# Side-chain changes in a nanobody directed at a HicA toxin

An arginine on a β-strand, immediately followed by a second, marks the site studied here. The target is a bacterial addiction module toxin of the HicA family, and the binder is a nanobody (VHH).

Target sequence: MGQGFYRQIVEALKAAGCEYRRQGKGDHEIWYSPITSRTFTVDKGTLSRHTANAVMKQAGVDIHF

Starting nanobody: QVQLVETGGGLVQAGGSLRLSCAASGNTFSINEMGWYRQAPGKQRELVAAIDRDGTTFYADSVQGRFTISRDNAKNAVYLQMNSLTPEDTAVYFCNAGVIINSEYGEELVYWGQGTQVTVSS

The two are predicted to dock like this:
């Protein structure tokens, strides 16, 4: 159960009103942001700081790791 | 730009069935995932079922085994067969479609229909 930035990402997404949509392929989860009207993937395994910041941008969440 | 139109909602007795339909029009070439969300009064919208372009499906636990999502790629349409309905299924059901923005990162722009009311009486 790798963590990297996963827990921080999920906390930020939930706080911003983003929604877990479903399990995707592999360790991917599919999330939805009502801010950007986009779905995007969040990898449960391990995320780099760069990848974590990309997720925040896709979600429209003003957080920088 | 994608437009989605839902049909098939209505009033049904508990234990009954309904079939929802949703047709997409406009720039439909890049649509990958289509699906259904629902929202009951005072509650958060929740994903009910989804199906991607290759036919892979997902169902919320609360509807697994009772609802079936299917898709006609030629017509750009998605369907939700809802069986064994209970009053807890009462909600506005929204069709949605994801247009691919970045396939390598699984990013899609989501378009929504206007919603169709489903009311299940006891």
């Amino acid at each position: 159960m790798g963590q990297g930035f996963y827990r921080q990402i999920v906390e930020a997404l939930k706080a911003a009103g983003c929604e877990y949509r479903r399990q995707g392929k592999g360790d991917h989860e599919i999330w939805y942001s009502p801010i950007t009207s986009r779905t995007f993937t969040v990898d449960k395994g391990t995320l780099s700081r760069h990848t974590a910041n990309a997720v925040m941008k896709q979600a429209g969440v003003d957080i920088h790791f | 730009q994608v437009q989605l139109v839902e049909t098939g909602g209505g009033l049904v007795q508990a234990g009954g069935s309904l079939r929802l339909s949703c047709a997409a029009s406009g720039n439909t070439f890049s649509i990958n995932e289509m699906g259904w969300y629902r929202q009951a009064p005072g509650k958060q919208r929740e994903l009910v079922a989804a199906i991607d372009r290759d036919g892979t499906t997902f169902y919320a636990d609360s509807v697994q085994g009772r609802f079936t999502i299917s898709r006609d790629n030629a017509k750009n349409a998605v369907y939700l067969q809802m069986n064994s309905l209970t009053p807890e299924d009462t909600a506005v059901y929204f069709c949605n479609a994801g247009v691919i923005i970045n396939s390598e990162y699984g990013e899609e722009l989501v378009y929504w229909g206007q919603g169709t009311q489903v009311t299940v009486s006891s």

Residues are numbered sequentially along each chain, not by an antibody scheme. All structures are computed, as is every judgment that a change strengthens, weakens or preserves binding; nothing is measured.

In the starting model, the target's paired arginines, R21 and R22, face the binder's CDR1, CDR2 and framework. The binder's CDR3 runs alongside the target strand from S37 to T41 and also reaches target Y32 and Q58. Each design is built on the baseline, the best design so far, and compared with it.

## 1. E33->Q

The E33->Q variant's engagement with the target likely fades sharply. In the baseline, binder E33 in CDR1 forms salt bridges with target R21 and R22. Glutamine is similar in size but neutral, and the variant has no reliably modelled complex. The negative charge therefore appears important here. The starting design remains the baseline.

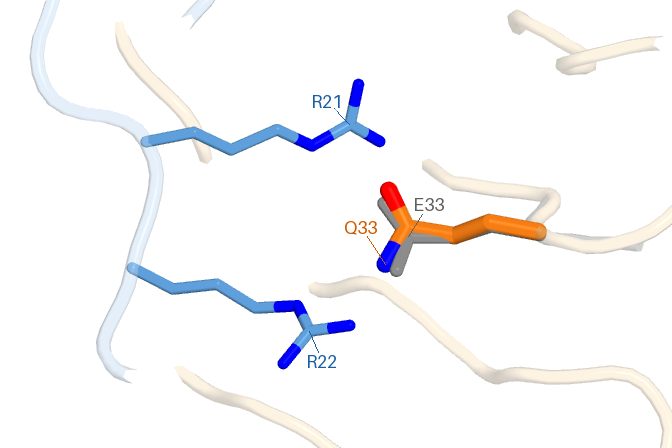
E33->Q overlaid on the baseline pose beside target R21 and R22, with the old side chain gray, the new one orange and target residues blue. The close-ups each come from a single predicted structure, whose polar contacts are dashed; a bond that most other predictions lack is treated as absent in the text.

## 2. G35->Q, A50->E, F58->A and G106->N

With G35->Q, A50->E, F58->A and G106->N, predicted binding deteriorates greatly. In the baseline, binder G35 has no persistent target contact, A50 grazes R21, F58 rests against R22, and G106 skims T39, F40 and T41. The variant cannot be placed with confidence. It enlarges three small residues and removes an aromatic ring, any of which could be responsible. None is kept.

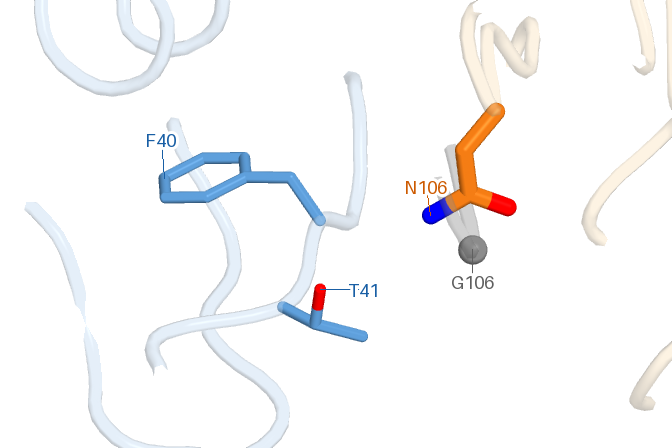
G106->N overlaid on the baseline pose, with target F40 and T41.

## 3. A50->D

In the computational screen, A50->D is predicted to weaken binding severely. Binder A50, in CDR2, lies just within reach of target R21. An acid beside an arginine looks attractive, yet no dependable binding geometry emerges. The position may lack room for more than a methyl group, or may shield a charge from water. Alanine stays.

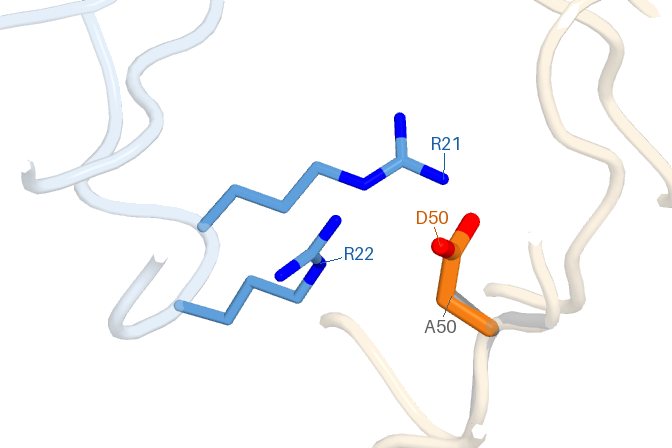
A50->D overlaid on the baseline pose, with target R21 and R22.

## 4. V110->F

Per the model, V110->F probably impairs recognition of the target substantially. Binder V110, in CDR3, nestles against target Y32, S37 and R38, and its backbone hydrogen-bonds to that of S37. With phenylalanine, the binder's placement becomes uncertain. A rigid ring may be too bulky to fit while the backbones stay paired. The change is dropped.

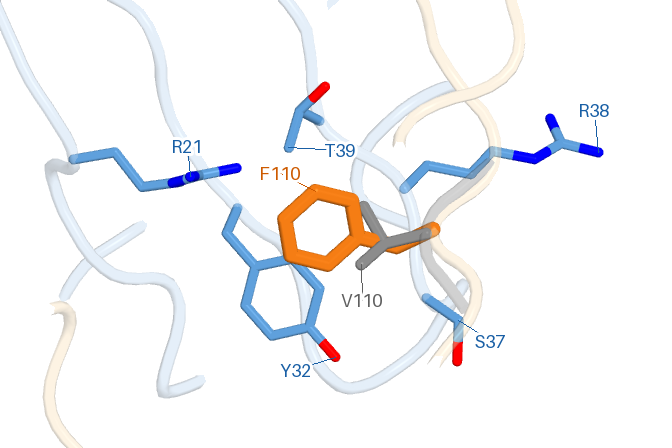
V110->F, with target R21, Y32, S37, R38 and T39.

## 5. E33->P, Y105->L, E108->D and V110->Y

If the binder carries E33->P, Y105->L, E108->D and V110->Y, it is expected to bind far less strongly. Baseline Y105 and E108 use their backbones to hydrogen-bond with target T41 and T39, respectively. The variant gives no trustworthy complex. Losing the E33 charge and placing a ring at 110 both echo earlier losses, although neither is isolated here. The baseline stands.

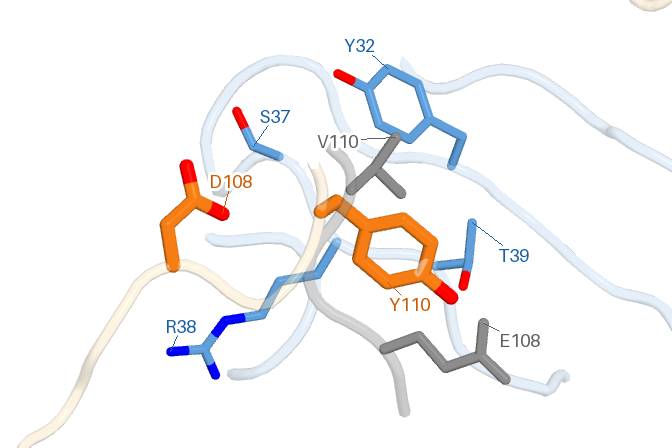
V110->Y and E108->D overlaid on the baseline pose, with target Y32, S37, R38 and T39.

## 6. G35->A, A50->K, Y105->H and E108->D

After G35->A, A50->K, Y105->H and E108->D, the binder's predicted hold on the target is much looser, and its position is unresolved. Lysine at binder position 50 would bring bulk and positive charge close to target R21, a plausible cause. The backbone bonds from 105 and 108 do not inherently require particular side chains, but those changes, or the one at 35, could alter the binder's shape. All are discarded.

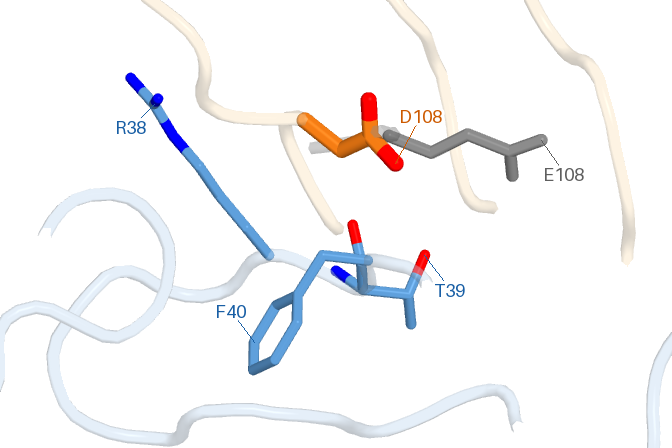
E108->D overlaid on the baseline pose, with target R38, T39 and F40.

## 7. E33->D, E107->K, E108->L and L109->I

The E33->D, E107->K, E108->L and L109->I variant's engagement likely falls steeply. In the baseline, binder E107 forms a salt bridge with target R38 and contacts Q58, while L109 lies against S37. No credible arrangement is found for the variant. Lysine would repel R38, and the shorter aspartate at 33 might not reach R21 and R22, but their effects cannot be separated from the rest. Nothing carries forward.

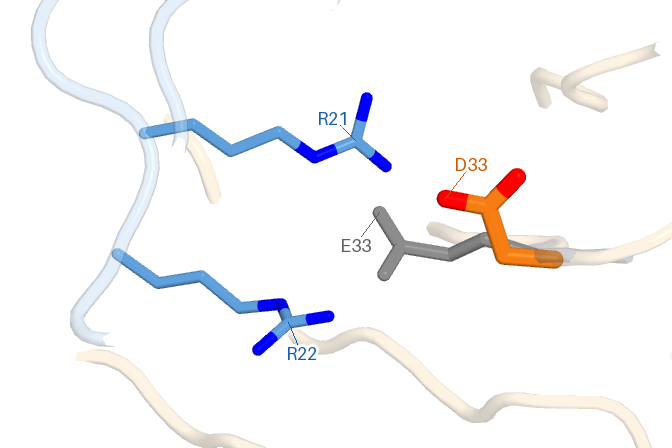
E33->D overlaid on the baseline pose, with target R21 and R22.

## 8. N96->F

With N96->F, predicted binding persists essentially unchanged. Binder N96, at the base of CDR3, hydrogen-bonds to target R21, and phenylalanine leans against the same arginine instead. Aromatic rings pair well with arginine, so the new contact may offset the lost bond. With no clear gain, the baseline retains asparagine.

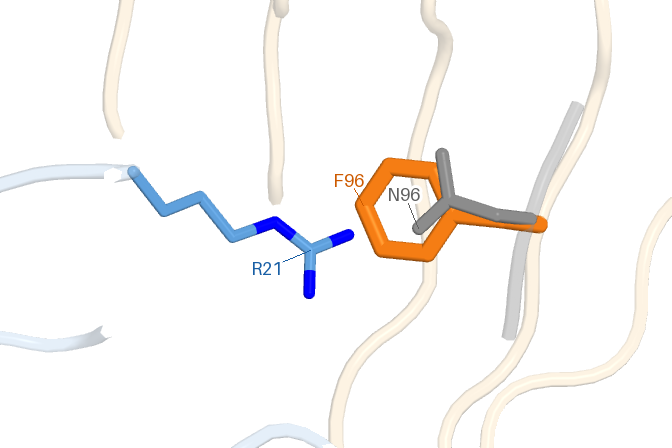
N96->F, with target R21.

## 9. I101->Y

The screen predicts that I101->Y weakens binding markedly. Binder I101, in CDR3, sits against target R38, whereas the tyrosine variant has no well-defined complex. Tyrosine often suits arginine, but this position may require the compact, nonpolar shape of isoleucine, either for the contact or to support the loop. Isoleucine is retained.

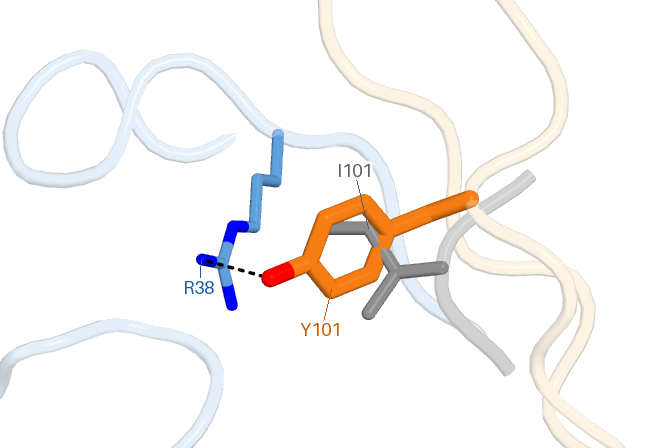
I101->Y, with target R38.

## 10. G35->V, F58->I, E107->D and L109->Q

Per the model, G35->V, F58->I, E107->D and L109->Q together probably impair recognition severely, leaving the binding mode uncertain. The changes add bulk at binder position 35, remove the ring beside target R22, shorten the acid that meets R38 and make the residue against S37 polar. Each could contribute, and the set is rejected.

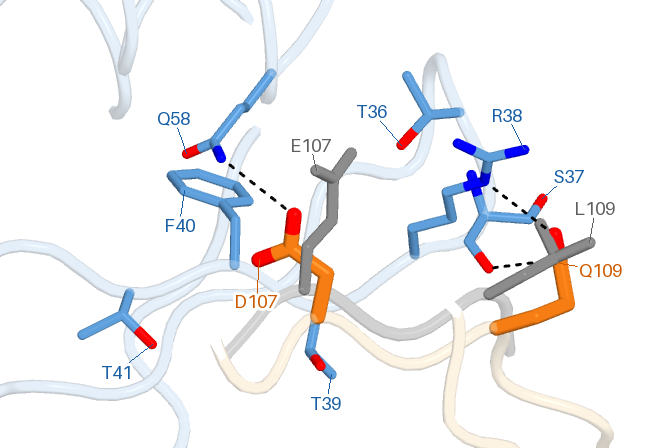
E107->D and L109->Q, with target T36 through T41 and Q58.

## 11. F58->Y, G106->E, E108->Q and V110->L

If the binder carries F58->Y, G106->E, E108->Q and V110->L, it is expected to bind more strongly. Binder Y58 preserves the aromatic contact with target R22. E106 settles against T41, which glycine only brushed, and Q108 maintains the backbone bond to T39. L110 keeps the Y32 contact and the backbone bond to S37, but now lies against T39 in place of R38.

Leucine's flexibility may let it fit where phenylalanine apparently cannot. The gain belongs to the group, since no change is tested alone, and all four enter the baseline.

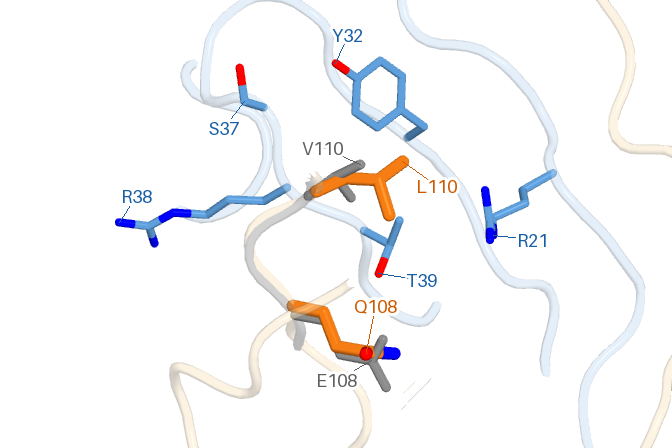
V110->L and E108->Q, with target R21, Y32, S37, R38 and T39.

## 12. A50->E

After A50->E, the binder is predicted to hold the target far more loosely than the new baseline does. The light contact between binder A50 and target R21 gives way to an unreliable model of the complex. Both acids now fare badly as single changes, so extra reach is no remedy, and crowding or charge burial remains plausible. Alanine stays.

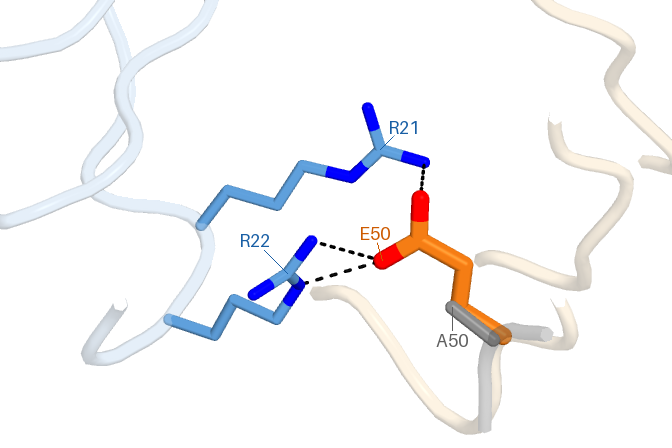
A50->E, with target R21 and R22.

## 13. N96->I

The N96->I variant's engagement with the target likely intensifies. Binder I96 gives up the hydrogen bond to target R21 and only grazes that residue. Elsewhere, binder E33 loses its salt bridge to R22, and framework residues Y37 and L47 lose close packing with R21 and R22, respectively.

These contacts do not explain the gain. Isoleucine may stabilize the binder's own strand, but that is conjecture. As with phenylalanine, the hydrogen bond appears dispensable. I96 joins the baseline.

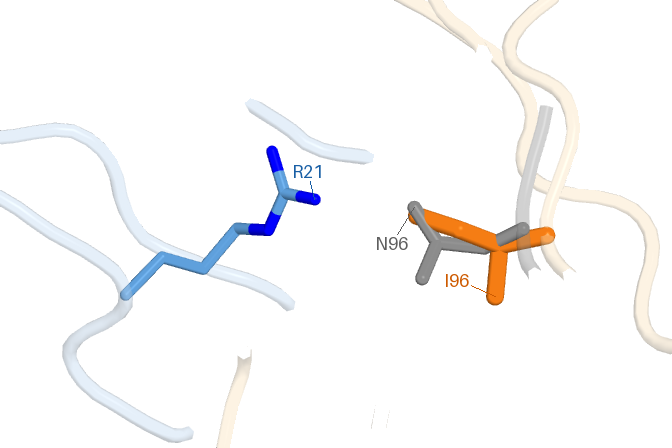
N96->I, with target R21.

## 14. Y58->R, I96->V, I101->T and E106->Y

With Y58->R, I96->V, I101->T and E106->Y, predicted binding deteriorates sharply, and the complex is poorly determined. Arginine at binder position 58 would face the like charge of target R22, and threonine offers R38 less nonpolar surface than isoleucine. Valine trims the side chain near R21, while tyrosine adds bulk beside T41. No single cause can be assigned, and the baseline is unchanged.

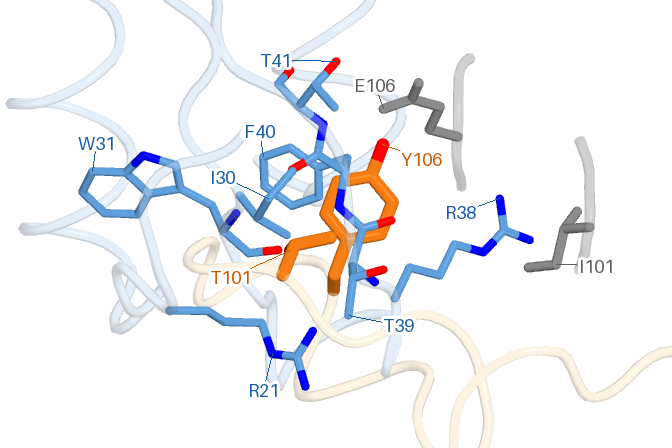
E106->Y and I101->T overlaid on the baseline pose, with target R21, I30, W31 and R38 through T41.

## 15. N32->D, D52->E, Q108->E and L110->A

In the screen, N32->D, D52->E, Q108->E and L110->A are predicted to weaken binding greatly, with no convincing placement of the binder. Binder N32 and D52 make no lasting target contact in the baseline, and Q108->E restores the starting residue. Alanine at 110 would remove much of the surface meeting target Y32 and T39, making it the leading suspect, though untested alone. None is adopted.

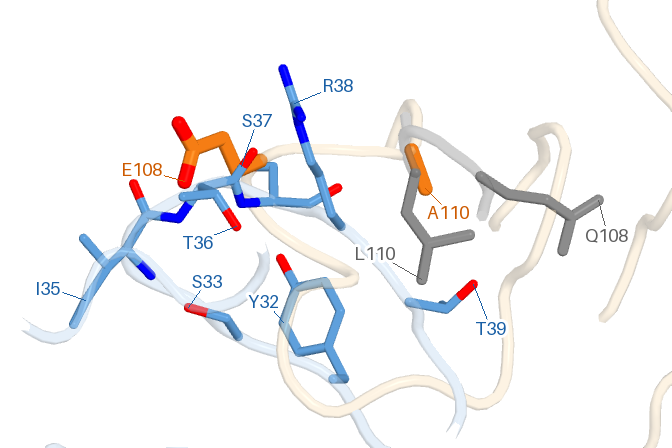
L110->A and Q108->E overlaid on the baseline pose, with target Y32, S33 and I35 through T39.

## 16. L109->F

Per the model, L109->F probably enhances recognition of the target. Binder F109 lies against target S37, as leucine did, and binder L47 regains its contact with R22. The ring may cover the strand edge more fully, or subtly reseat the nanobody. The change is kept.

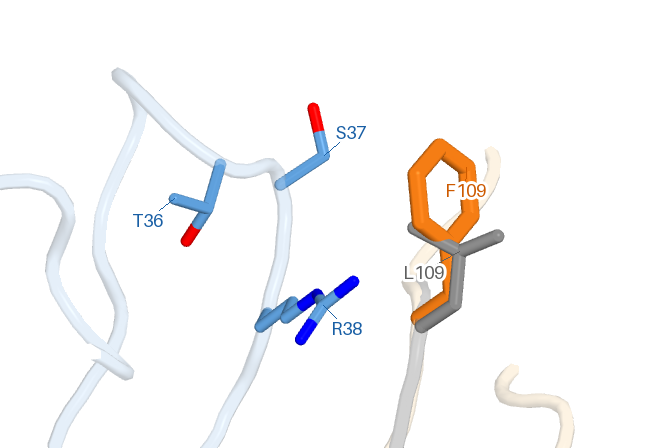
L109->F, with target T36, S37 and R38.

## What the predictions favor against this target

The best design overall is that of section 16, combining F58->Y, N96->I, G106->E, E108->Q, L109->F and V110->L. Its interface is modelled confidently, and its predicted binding far exceeds that of the starting nanobody.

Final nanobody: QVQLVETGGGLVQAGGSLRLSCAASGNTFSINEMGWYRQAPGKQRELVAAIDRDGTTYYADSVQGRFTISRDNAKNAVYLQMNSLTPEDTAVYFCIAGVIINSEYEEQFLYWGQGTQVTVSS

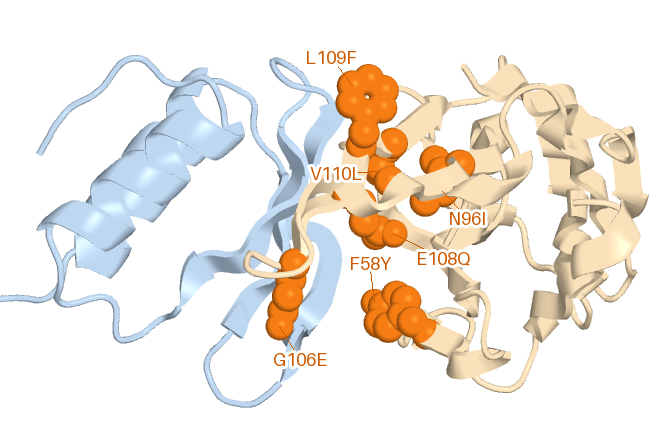
The final complex, with the target pale blue, the binder pale orange and side chains that differ from the start as orange spheres.

Around target R21 and R22, the predictions favor glutamate at binder position 33, bridging to R21, and an aromatic residue at 58, against R22. Isoleucine is the preferred residue tested at 96. The framework also contributes in the final model: binder Y37 hydrogen-bonds to R21, L47 contacts both arginines, and R45 forms a salt bridge with target E19.

Along the target strand, they favor a CDR3 whose backbone pairs with T39 through position 108 and with S37 through 110. Binder I101 and E107 flank target R38, with E107 supplying a salt bridge and also hydrogen-bonding to target Q58. Position 109 benefits from phenylalanine, while 110 suits a medium aliphatic side chain against target Y32, which binder W112 also engages. E106 meets target T41, although its individual value is unknown.

The clearest changes to avoid are neutralizing binder E33, placing an acid at 50, and introducing phenylalanine at 110 or tyrosine at 101. Basic residues facing the target's arginines and replacements of binder G35 also look unfavorable, but appear only in combined changes. Despite the site's positive charge, the predictions favor acids only at particular positions, supported by closely fitted nonpolar side chains.